The target is a type II toxin-antitoxin system RelE/ParE family toxin from Bacteroidota.

Target sequence: MALTVEWSEDANESFERILDYLQSQWGLKVVRAFVRKTYEFLDLLVAFPEIGSVENSERQIRGFVLVKQITVFYIRKNDSIVLLNFYDNRQKPTSKRR

Starting binder sequence: QSEEEIQAARSMDLLGRLLYVYRRLSGPDKMKAVSLLAAVNEAVKTDDRAAFERIVGELEELERIVAQ

Modelled complex:
């Protein structure tokens, strides 16, 4: 059985904010490249859900660095992977992580 | 600032190259690409420059395999 990917509200909102930032700074070509890379990573993640580092052992939250300043956080459920948040520490002076 | 931008570009490039070979490899070579993907995540998180460069070298060998 293949795992499915579920996008939480926070993941959708944070991803959109990153795309808006990238478009405003670098334009649509960079946005498309980042979206493509993100979805290629999600294909890997479905096959190897333990690829990310454990960031919270109690809640089993894992993280993977997509680019140096952007990390995606997720958890594994029985039949799905739930994306929790895309964290970008370049846009805020304080933490925006889960 | 300039150094951080260079490292961000290098890490994005490395990730993209690893994902590319992962998708085209099979068997033990594919499992090697998976191990390098996990290792690059750790190397970038811990700013381990030596590990990062080692991963680049191992990736280049996988890229030669894919190019065949």
């Amino acid at each position: 059985m293949a795992l499915t990917v579920e996008w939480s509200e926070d993941a959708n909102e944070s991803f959109e904010r990153i795309l808006d930032y990238l478009q405003s700074q670098w334009g649509l070509k960079v946005v498309r490249a980042f979206v493509r890379k993100t979805y290629e990573f999600l294909d890997l993640l479905v096959a190897f859900p333990e690829i990310g580092s454990v960031e919270n052992s109690e809640r089993q939250i894992r993280g993977f660095v997509l680019v140096k300043q952007i990390t995606v956080f997720y958890i594994r459920k029985n039949d799905s992977i739930v994306l929790l948040n895309f964290y970008d520490n370049r846009q805020k002076p304080t933490s925006k992580r889960r | 600032q300039s150094e951080e931008e260079i490292q961000a570009a290098r890490s994005m490039d490395l990730l993209g190259r690893l994902l590319y070979v992962y998708r085209r490899l099979s068997g033990p070579d594919k499992m090697k690409a998976v191990s390098l993907l996990a290792a690059v995540n750790e190397a970038v998180k811990t700013d381990d420059r030596a590990a990062f460069e080692r991963i680049v070298g191992e990736l280049e060998e996988l890229e030669r395999i894919v190019a065949q």

All structures and binding changes here are computer predictions, not measurements.

The first candidate changes Tyr22 to Met in the binder's first helix, which sharply decreases predicted affinity. Tyr22 rests against the target's Leu44 and Phe48, and with Met in its place the model cannot position the binder reliably. A flexible side chain may be a poor substitute for a broad ring on this hydrophobic patch. The starting sequence remains the working design.

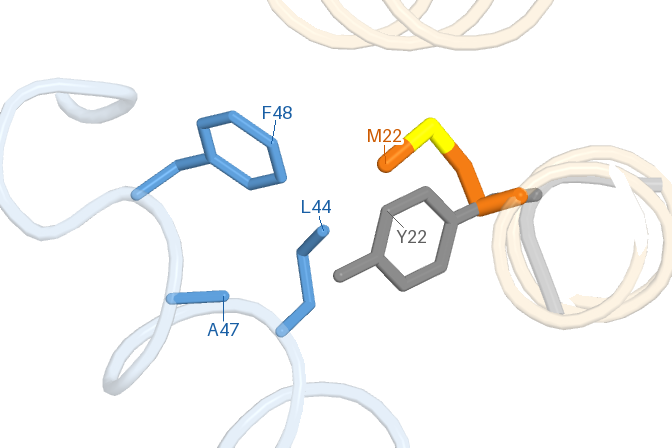
Tyr22 to Met beside the target's Leu44, Ala47 and Phe48, with the old side chain in gray, the new one in orange and target residues in blue. Dashes in these pictures mark polar contacts in a single prediction; the description keeps to bonds found in a majority of the models.

Next is Val40 to Arg, in the binder's second helix. Its predicted affinity comes out ahead of the working design's. Val40 has no consistent contact with the target, whereas Arg reaches a target strand and hydrogen bonds to the backbone of Val65 and Leu66. The longer side chain probably helps by engaging polar groups that Val could not. Arg40 joins the working design.

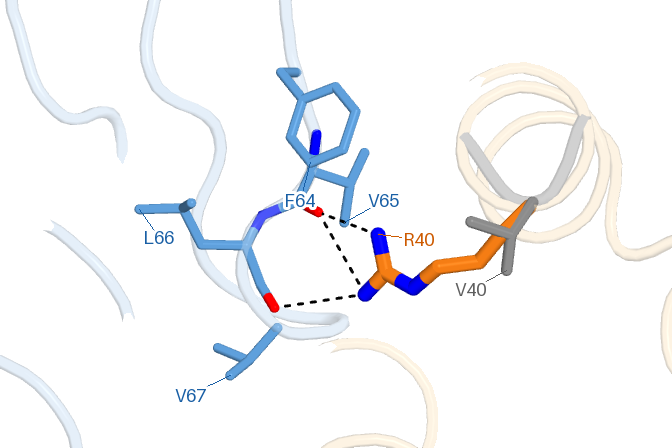
Val40 to Arg beside target residues Phe64 through Val67.

Carrying Leu37 to Val and Lys45 to Ser, both in the second helix, the binder is predicted to bind better. Position 37 shifts from the target's Leu44 to its Ile51 and Phe64, keeping hydrophobic company. Ser45 gives up Lys45's salt bridge to the target's Glu55 and only grazes Val65, while the binder's Ser11 gains a hydrogen bond to the backbone of the target's Lys68. The salt bridge seems dispensable, though neither change can be credited alone. Both are kept.

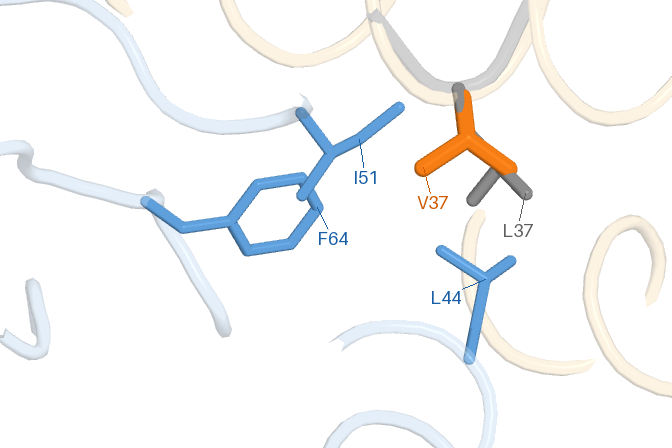
Leu37 to Val among the target's Leu44, Ile51 and Phe64.

Pairing Met12 to Phe with Arg40 to Tyr gives a predicted gain in affinity. In the first helix, Phe12 retains Met's contacts with the target's Phe34, Lys37 and Val67, adds Ala33, and makes a backbone hydrogen bond to Lys37. Tyr40 loses the hydrogen bond to the target's Leu66 but keeps the one to Val65 and lies against Phe64. Either ring could be helping by covering more nonpolar surface, and both go into the working design.

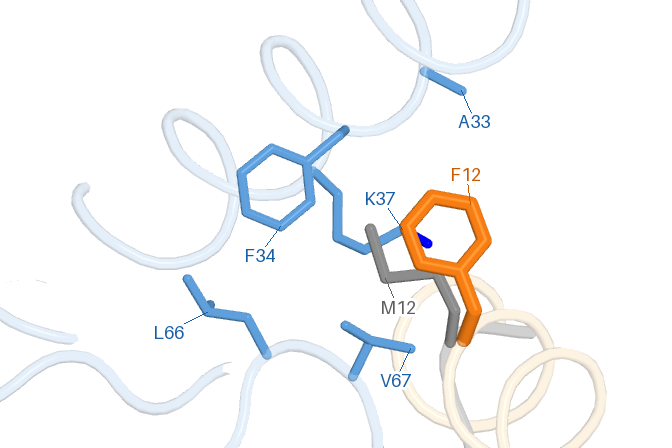
Met12 to Phe with the target's Ala33, Phe34, Lys37, Leu66 and Val67.

Introducing Leu19 to Gln into the first helix lowers predicted affinity. Leu19 nestles against a target helix, touching Lys37, Glu40, Phe41 and Leu44. Gln still meets Glu40 and hydrogen bonds to the backbone of Lys37, but lets go of Phe41 and Leu44. The new bond apparently cannot pay for the lost hydrophobic contact, so Leu19 stays.

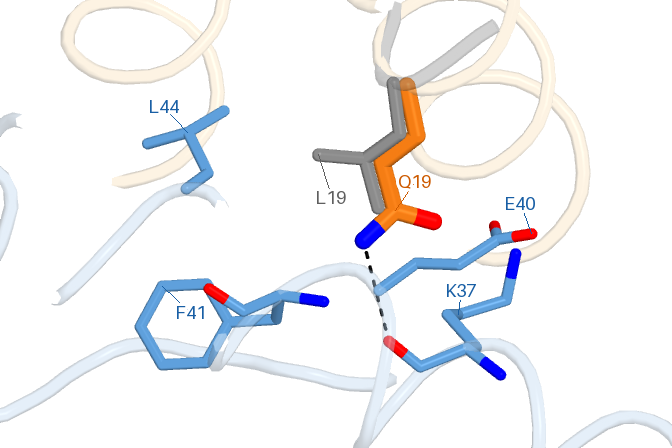
Leu19 to Gln against the target's Lys37, Glu40, Phe41 and Leu44.

A candidate with Phe12 to Glu and Val34 to Tyr comes out behind the working design in predicted affinity. In the second helix, Tyr34 extends Val's contact with the target's Phe48 to Leu44 and Ile51. Glu12, however, holds none of Phe's contacts, and the binder's Ser11, Val44 and Asp47 all lose the target's Lys68. Putting a charge at a largely nonpolar site is the likelier culprit, but the pairing leaves Tyr34's own effect unknown. Neither is adopted.

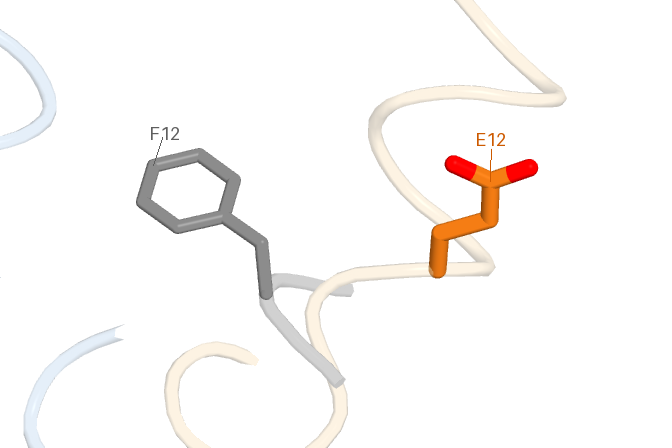
Phe12 to Glu, with the old binder laid onto the new pose and no target residue close enough to draw.

With Ala38 to Lys and Asp47 to Asn, predicted binding is about unchanged. Ala38, in the second helix, only brushes the target's Ile51. Lys hydrogen bonds to the backbone of the target's Glu50 but brings its positive charge near Arg62. In a binder loop, Asn47 replaces Asp's salt bridge to the target's Lys68 with a hydrogen bond. These effects may be small or may cancel, and the working design stands.

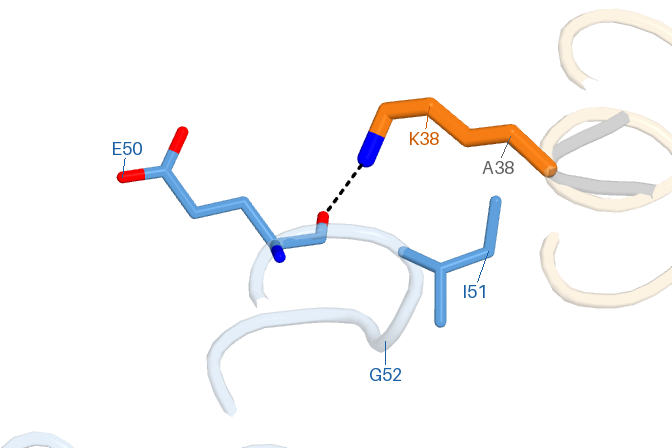
Ala38 to Lys near the target's Glu50, Ile51 and Gly52.

Combining Ser11 to Glu and Gly16 to Glu in the first helix brings a predicted loss of affinity. Glu11 trades Ser's hydrogen bond to the backbone of the target's Lys68 for a salt bridge with that residue. Glu16 only skims the target's Arg36 and Lys37, adding little to Gly's marginal contact, and the binder's Phe12 slips off the target's Phe34. The charges look complementary, but may disturb the fit around Phe12. Both changes are dropped.

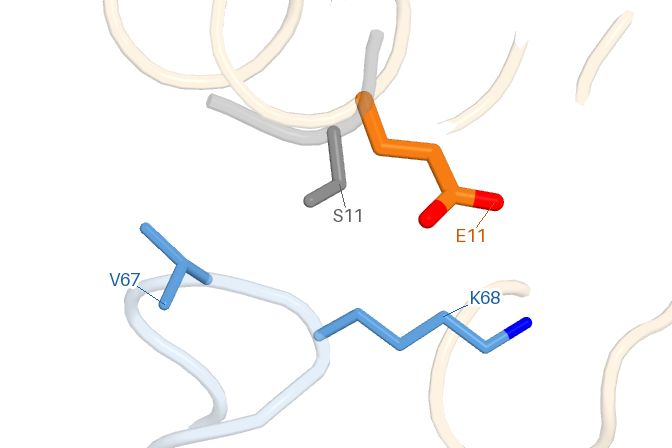
Ser11 to Glu beside the target's Val67 and Lys68.

Introducing Tyr22 to Glu greatly decreases predicted affinity. The binder settles into a different pose, and Glu22 finds no lasting partner to replace the target's Leu44 and Phe48. A carboxylate suits that greasy surface poorly. Since hydrophobic Met also fares badly here, the ring's size and shape probably matter as well, and Tyr22 stays.

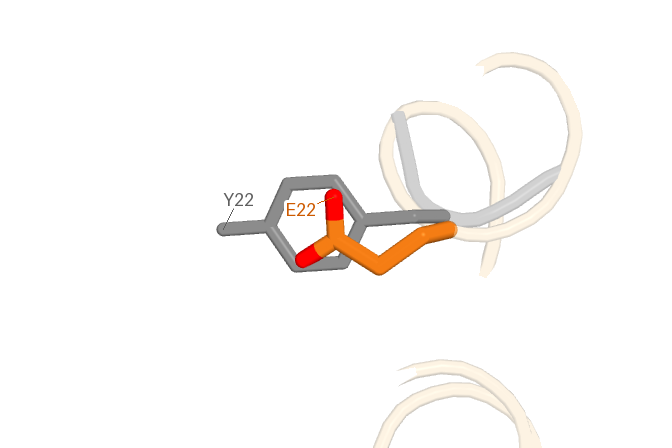
Tyr22 to Glu, with the old binder laid onto the new pose and no target residue within drawing range.

Set against the working design, a candidate with Leu15 to Glu and Gly16 to Tyr comes out far behind in predicted affinity. Leu15 normally sits between the target's helix and strand, touching Lys37, Phe64 and Leu66. The variant has no dependable modelled pose, so its contacts cannot be read. Burying a charge at 15 could be responsible, as could crowding at 16, and neither change is kept.

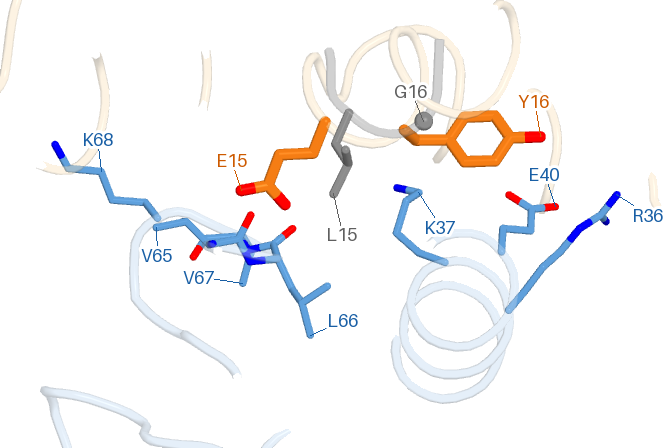
Leu15 to Glu and Gly16 to Tyr, laid onto the earlier design's pose near the target's Arg36, Lys37, Glu40 and Val65 through Lys68.

Carrying Ala8 to Arg and Leu15 to Ala, the binder is severely impaired in predicted binding. Again the model finds no convincing placement. Ala8, in the first helix, lies at the fringe of the target's Val67, Lys68 and Gln69, where Arg could meet crowding or a like charge. Ala15 would leave much of Leu's space empty. Either could do the damage, and the candidate is set aside.

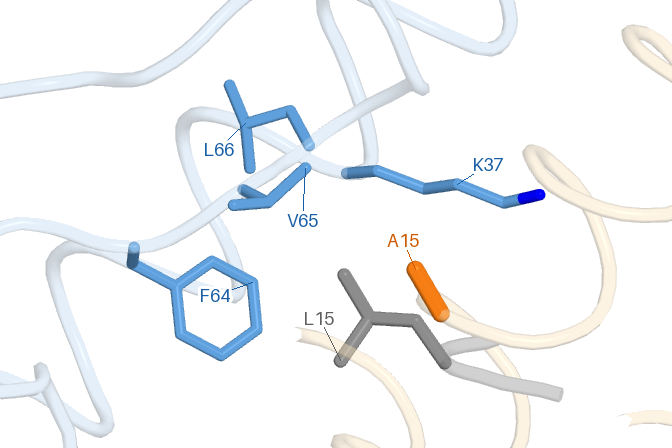
Leu15 to Ala with the target's Lys37, Phe64, Val65 and Leu66.

Phe12 to Tyr together with Asn41 to Asp produces a large predicted loss. Tyr12 differs by only a hydroxyl, yet it keeps no stable target contact. In the second helix, Asn41 touches the target's Phe64 and hydrogen bonds to Ser53 and the backbone of Gly63 and Val65. Asp preserves all but the Gly63 bond, perhaps because it lacks Asn's amide donor. The binder's Ser11 and Asp47 also release the target's Lys68. The blame cannot be divided, and Phe12 and Asn41 remain.

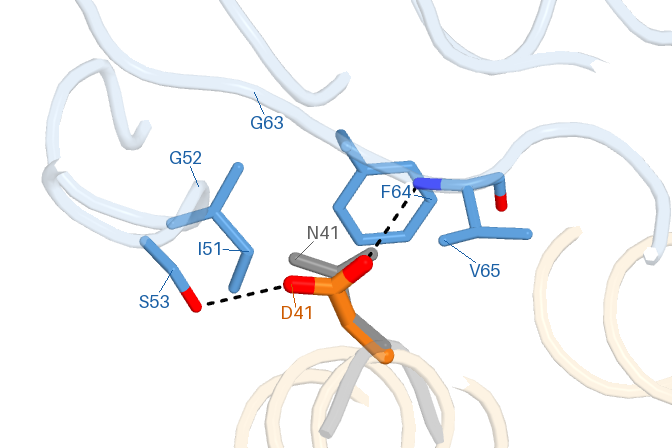
Asn41 to Asp between the target's Ile51 through Ser53 and Gly63 through Val65.

Introducing Leu15 to Met and Asn41 to Ser decreases predicted affinity. Met15 keeps the target's Phe64 and finds Phe41, but leaves Lys37 and Leu66, while the binder's Leu19 loses the target's Leu44. Ser41 holds on to the target's Phe64 and Val65 but seems too short to bond with Ser53 and Gly63 as well. Both substitutions are chemically mild, which suggests that exact shape matters at one or both sites. Neither is carried forward.

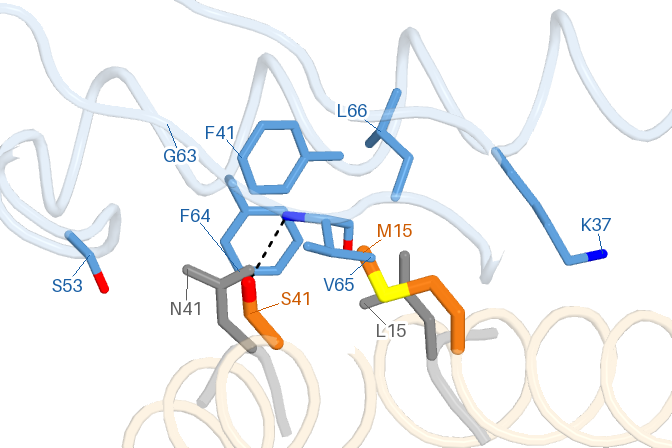
Asn41 to Ser and Leu15 to Met, with the target's Lys37, Phe41, Ser53 and Gly63 through Leu66.

The Glu5 to Asp candidate comes out about even with the working design in predicted affinity. Near the start of the first helix, Glu5 makes only glancing contact with the target's Trp26. Asp sits against it more closely, but this peripheral contact seems to count for little. The working design keeps Glu5.

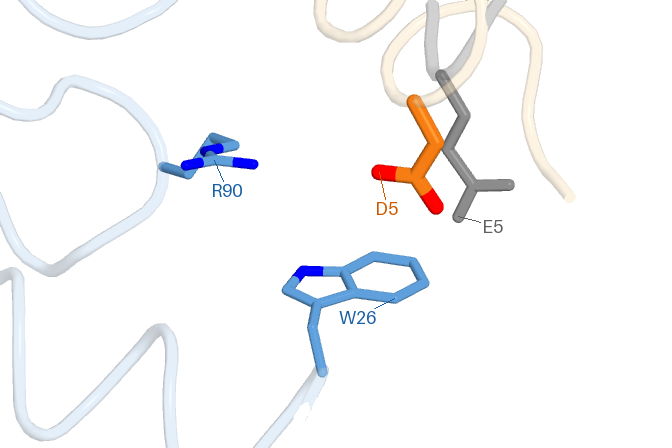
Glu5 to Asp near the target's Trp26 and Arg90.

Carrying Glu4 to Gln and Glu5 to Met, the binder is essentially unchanged in predicted binding. Gln4 loses Glu's hydrogen bond to the target's Gln69, and Met5 leans on the target's Trp26. With both Asp and Met reaching Trp26 to no clear benefit, this end of the helix looks tolerant. The working design is left as it is.

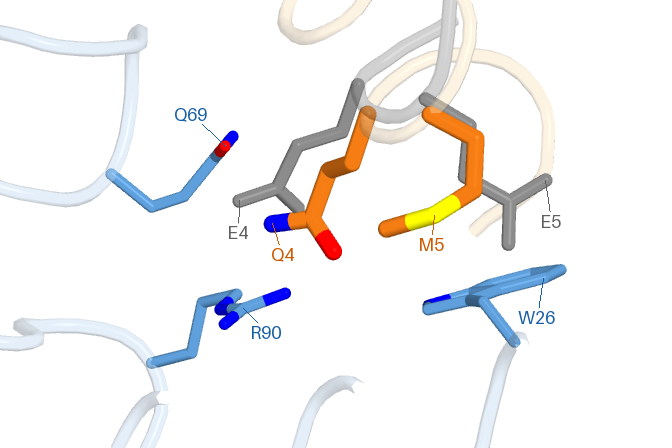
Glu4 to Gln and Glu5 to Met near the target's Trp26, Gln69 and Arg90.

Changing Tyr40 to Trp gives a predicted loss of affinity. Like Tyr, Trp lies against the target's Phe64 and hydrogen bonds to the backbone of Val65, so its own contacts do not explain the result. Elsewhere, the binder's Arg23 gains contact with the target's Glu40, and its Ser11 loses the bond to Lys68. The larger ring may nudge the binder out of position. Tyr40 is retained.

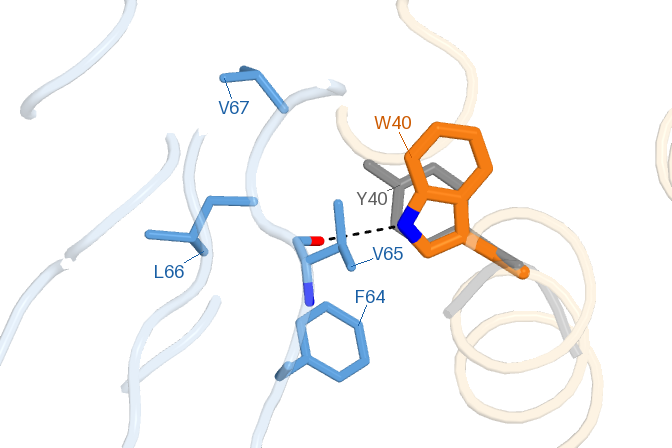
Tyr40 to Trp alongside the target's Phe64 through Val67.

Introducing Leu15 to Val and Val44 to Ala reduces predicted affinity. Val15 still touches the target's Lys37 but no longer reaches Phe64 or Leu66. In the second helix, Ala44 keeps the target's Val65 and loses Lys68. Both side chains shrink, so thinner packing is a plausible cause, and neither change is taken up.

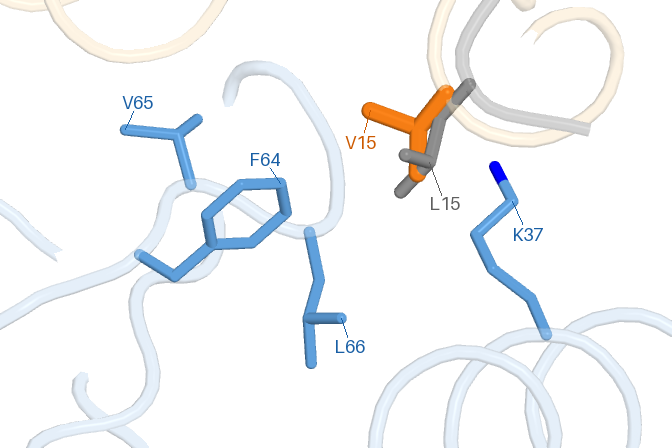
Leu15 to Val with the target's Lys37, Phe64, Val65 and Leu66.

With Glu5 to Phe and Leu15 to Glu, predicted affinity falls far behind that of the working design. The model gives no trustworthy arrangement for the complex. Position 5 has tolerated other substitutions, while both candidates containing Glu15 lose a reliable pose. That points to a charge beside the target's Phe64 and Leu66 as the problem, although Glu15 is never tested alone. The pair is discarded.

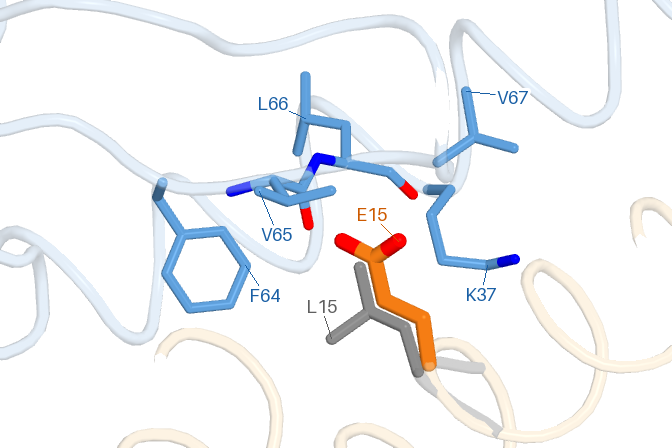
Leu15 to Glu, laid onto the earlier design's pose beside the target's Lys37 and Phe64 through Val67.

Carrying Glu4 to Gln and Ala38 to Ser, the binder is predicted to bind about as well as the working design. Gln4 makes a backbone hydrogen bond with the target's Gln69, which Glu also bonds to, and Ser38 grazes the target's Ile51 just as Ala does. Little changes at either edge position, and the working design stays.

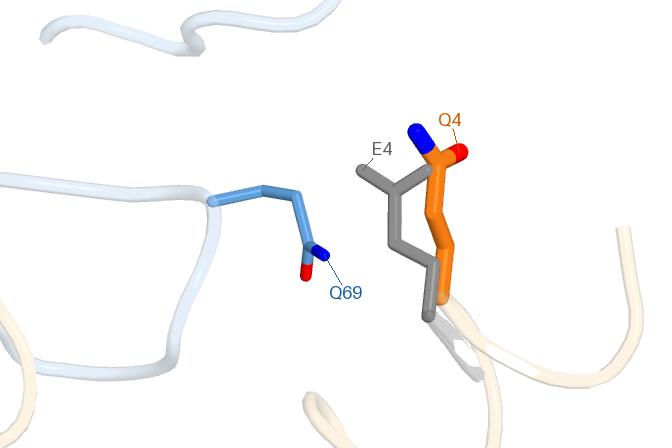
Glu4 to Gln beside the target's Gln69.

The best design overall is the fourth candidate, which is predicted to bind far better than the start. It carries Met12 to Phe, Leu37 to Val, Val40 to Tyr (by way of Arg) and Lys45 to Ser.

Final binder sequence: QSEEEIQAARSFDLLGRLLYVYRRLSGPDKMKAVSLVAAYNEAVSTDDRAAFERIVGELEELERIVAQ

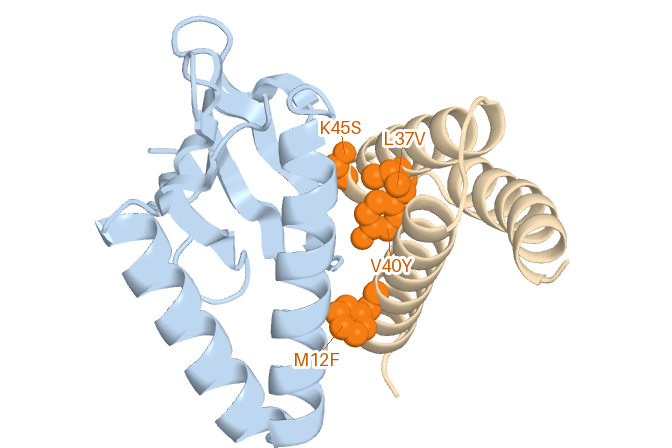
The final complex, with the target in pale blue, the binder in pale orange and side chains that differ from the start as orange spheres.

For this target, the predictions favor a first helix with a well-fitted hydrophobic face. That means Phe12 against the target's Ala33, Phe34, Lys37 and Val67, Leu15 reaching Phe64 and Leu66, Leu19 covering Phe41 and Leu44, and the ring of Tyr22 over Leu44 and Phe48. Single changes support the choices at 19 and 22, while the evidence for 12 and 15 comes from pairs.

On the second helix, the favored design combines compact hydrophobic residues with hydrogen bonds to the target's strands. The binder's Met31 and Val34 meet the target's Phe48, its Val37 meets Leu44, Ile51 and Phe64, and its Val44 meets Val65 and Lys68. Tyr40 bonds to the backbone of the target's Val65, and Asn41 links the target's Ser53, Gly63 and Val65. The binder's Ser11 and Asp47 hold the target's Lys68.

The predictions argue against charged or polar residues at binder positions 12, 15 and 19, shortening Leu15, removing the ring at 22, replacing Asn41 with Asp or Ser, and enlarging Tyr40 to Trp. Positions 4, 5 and 38 appear forgiving, and a new salt bridge or hydrogen bond is not expected to help if it costs hydrophobic fit.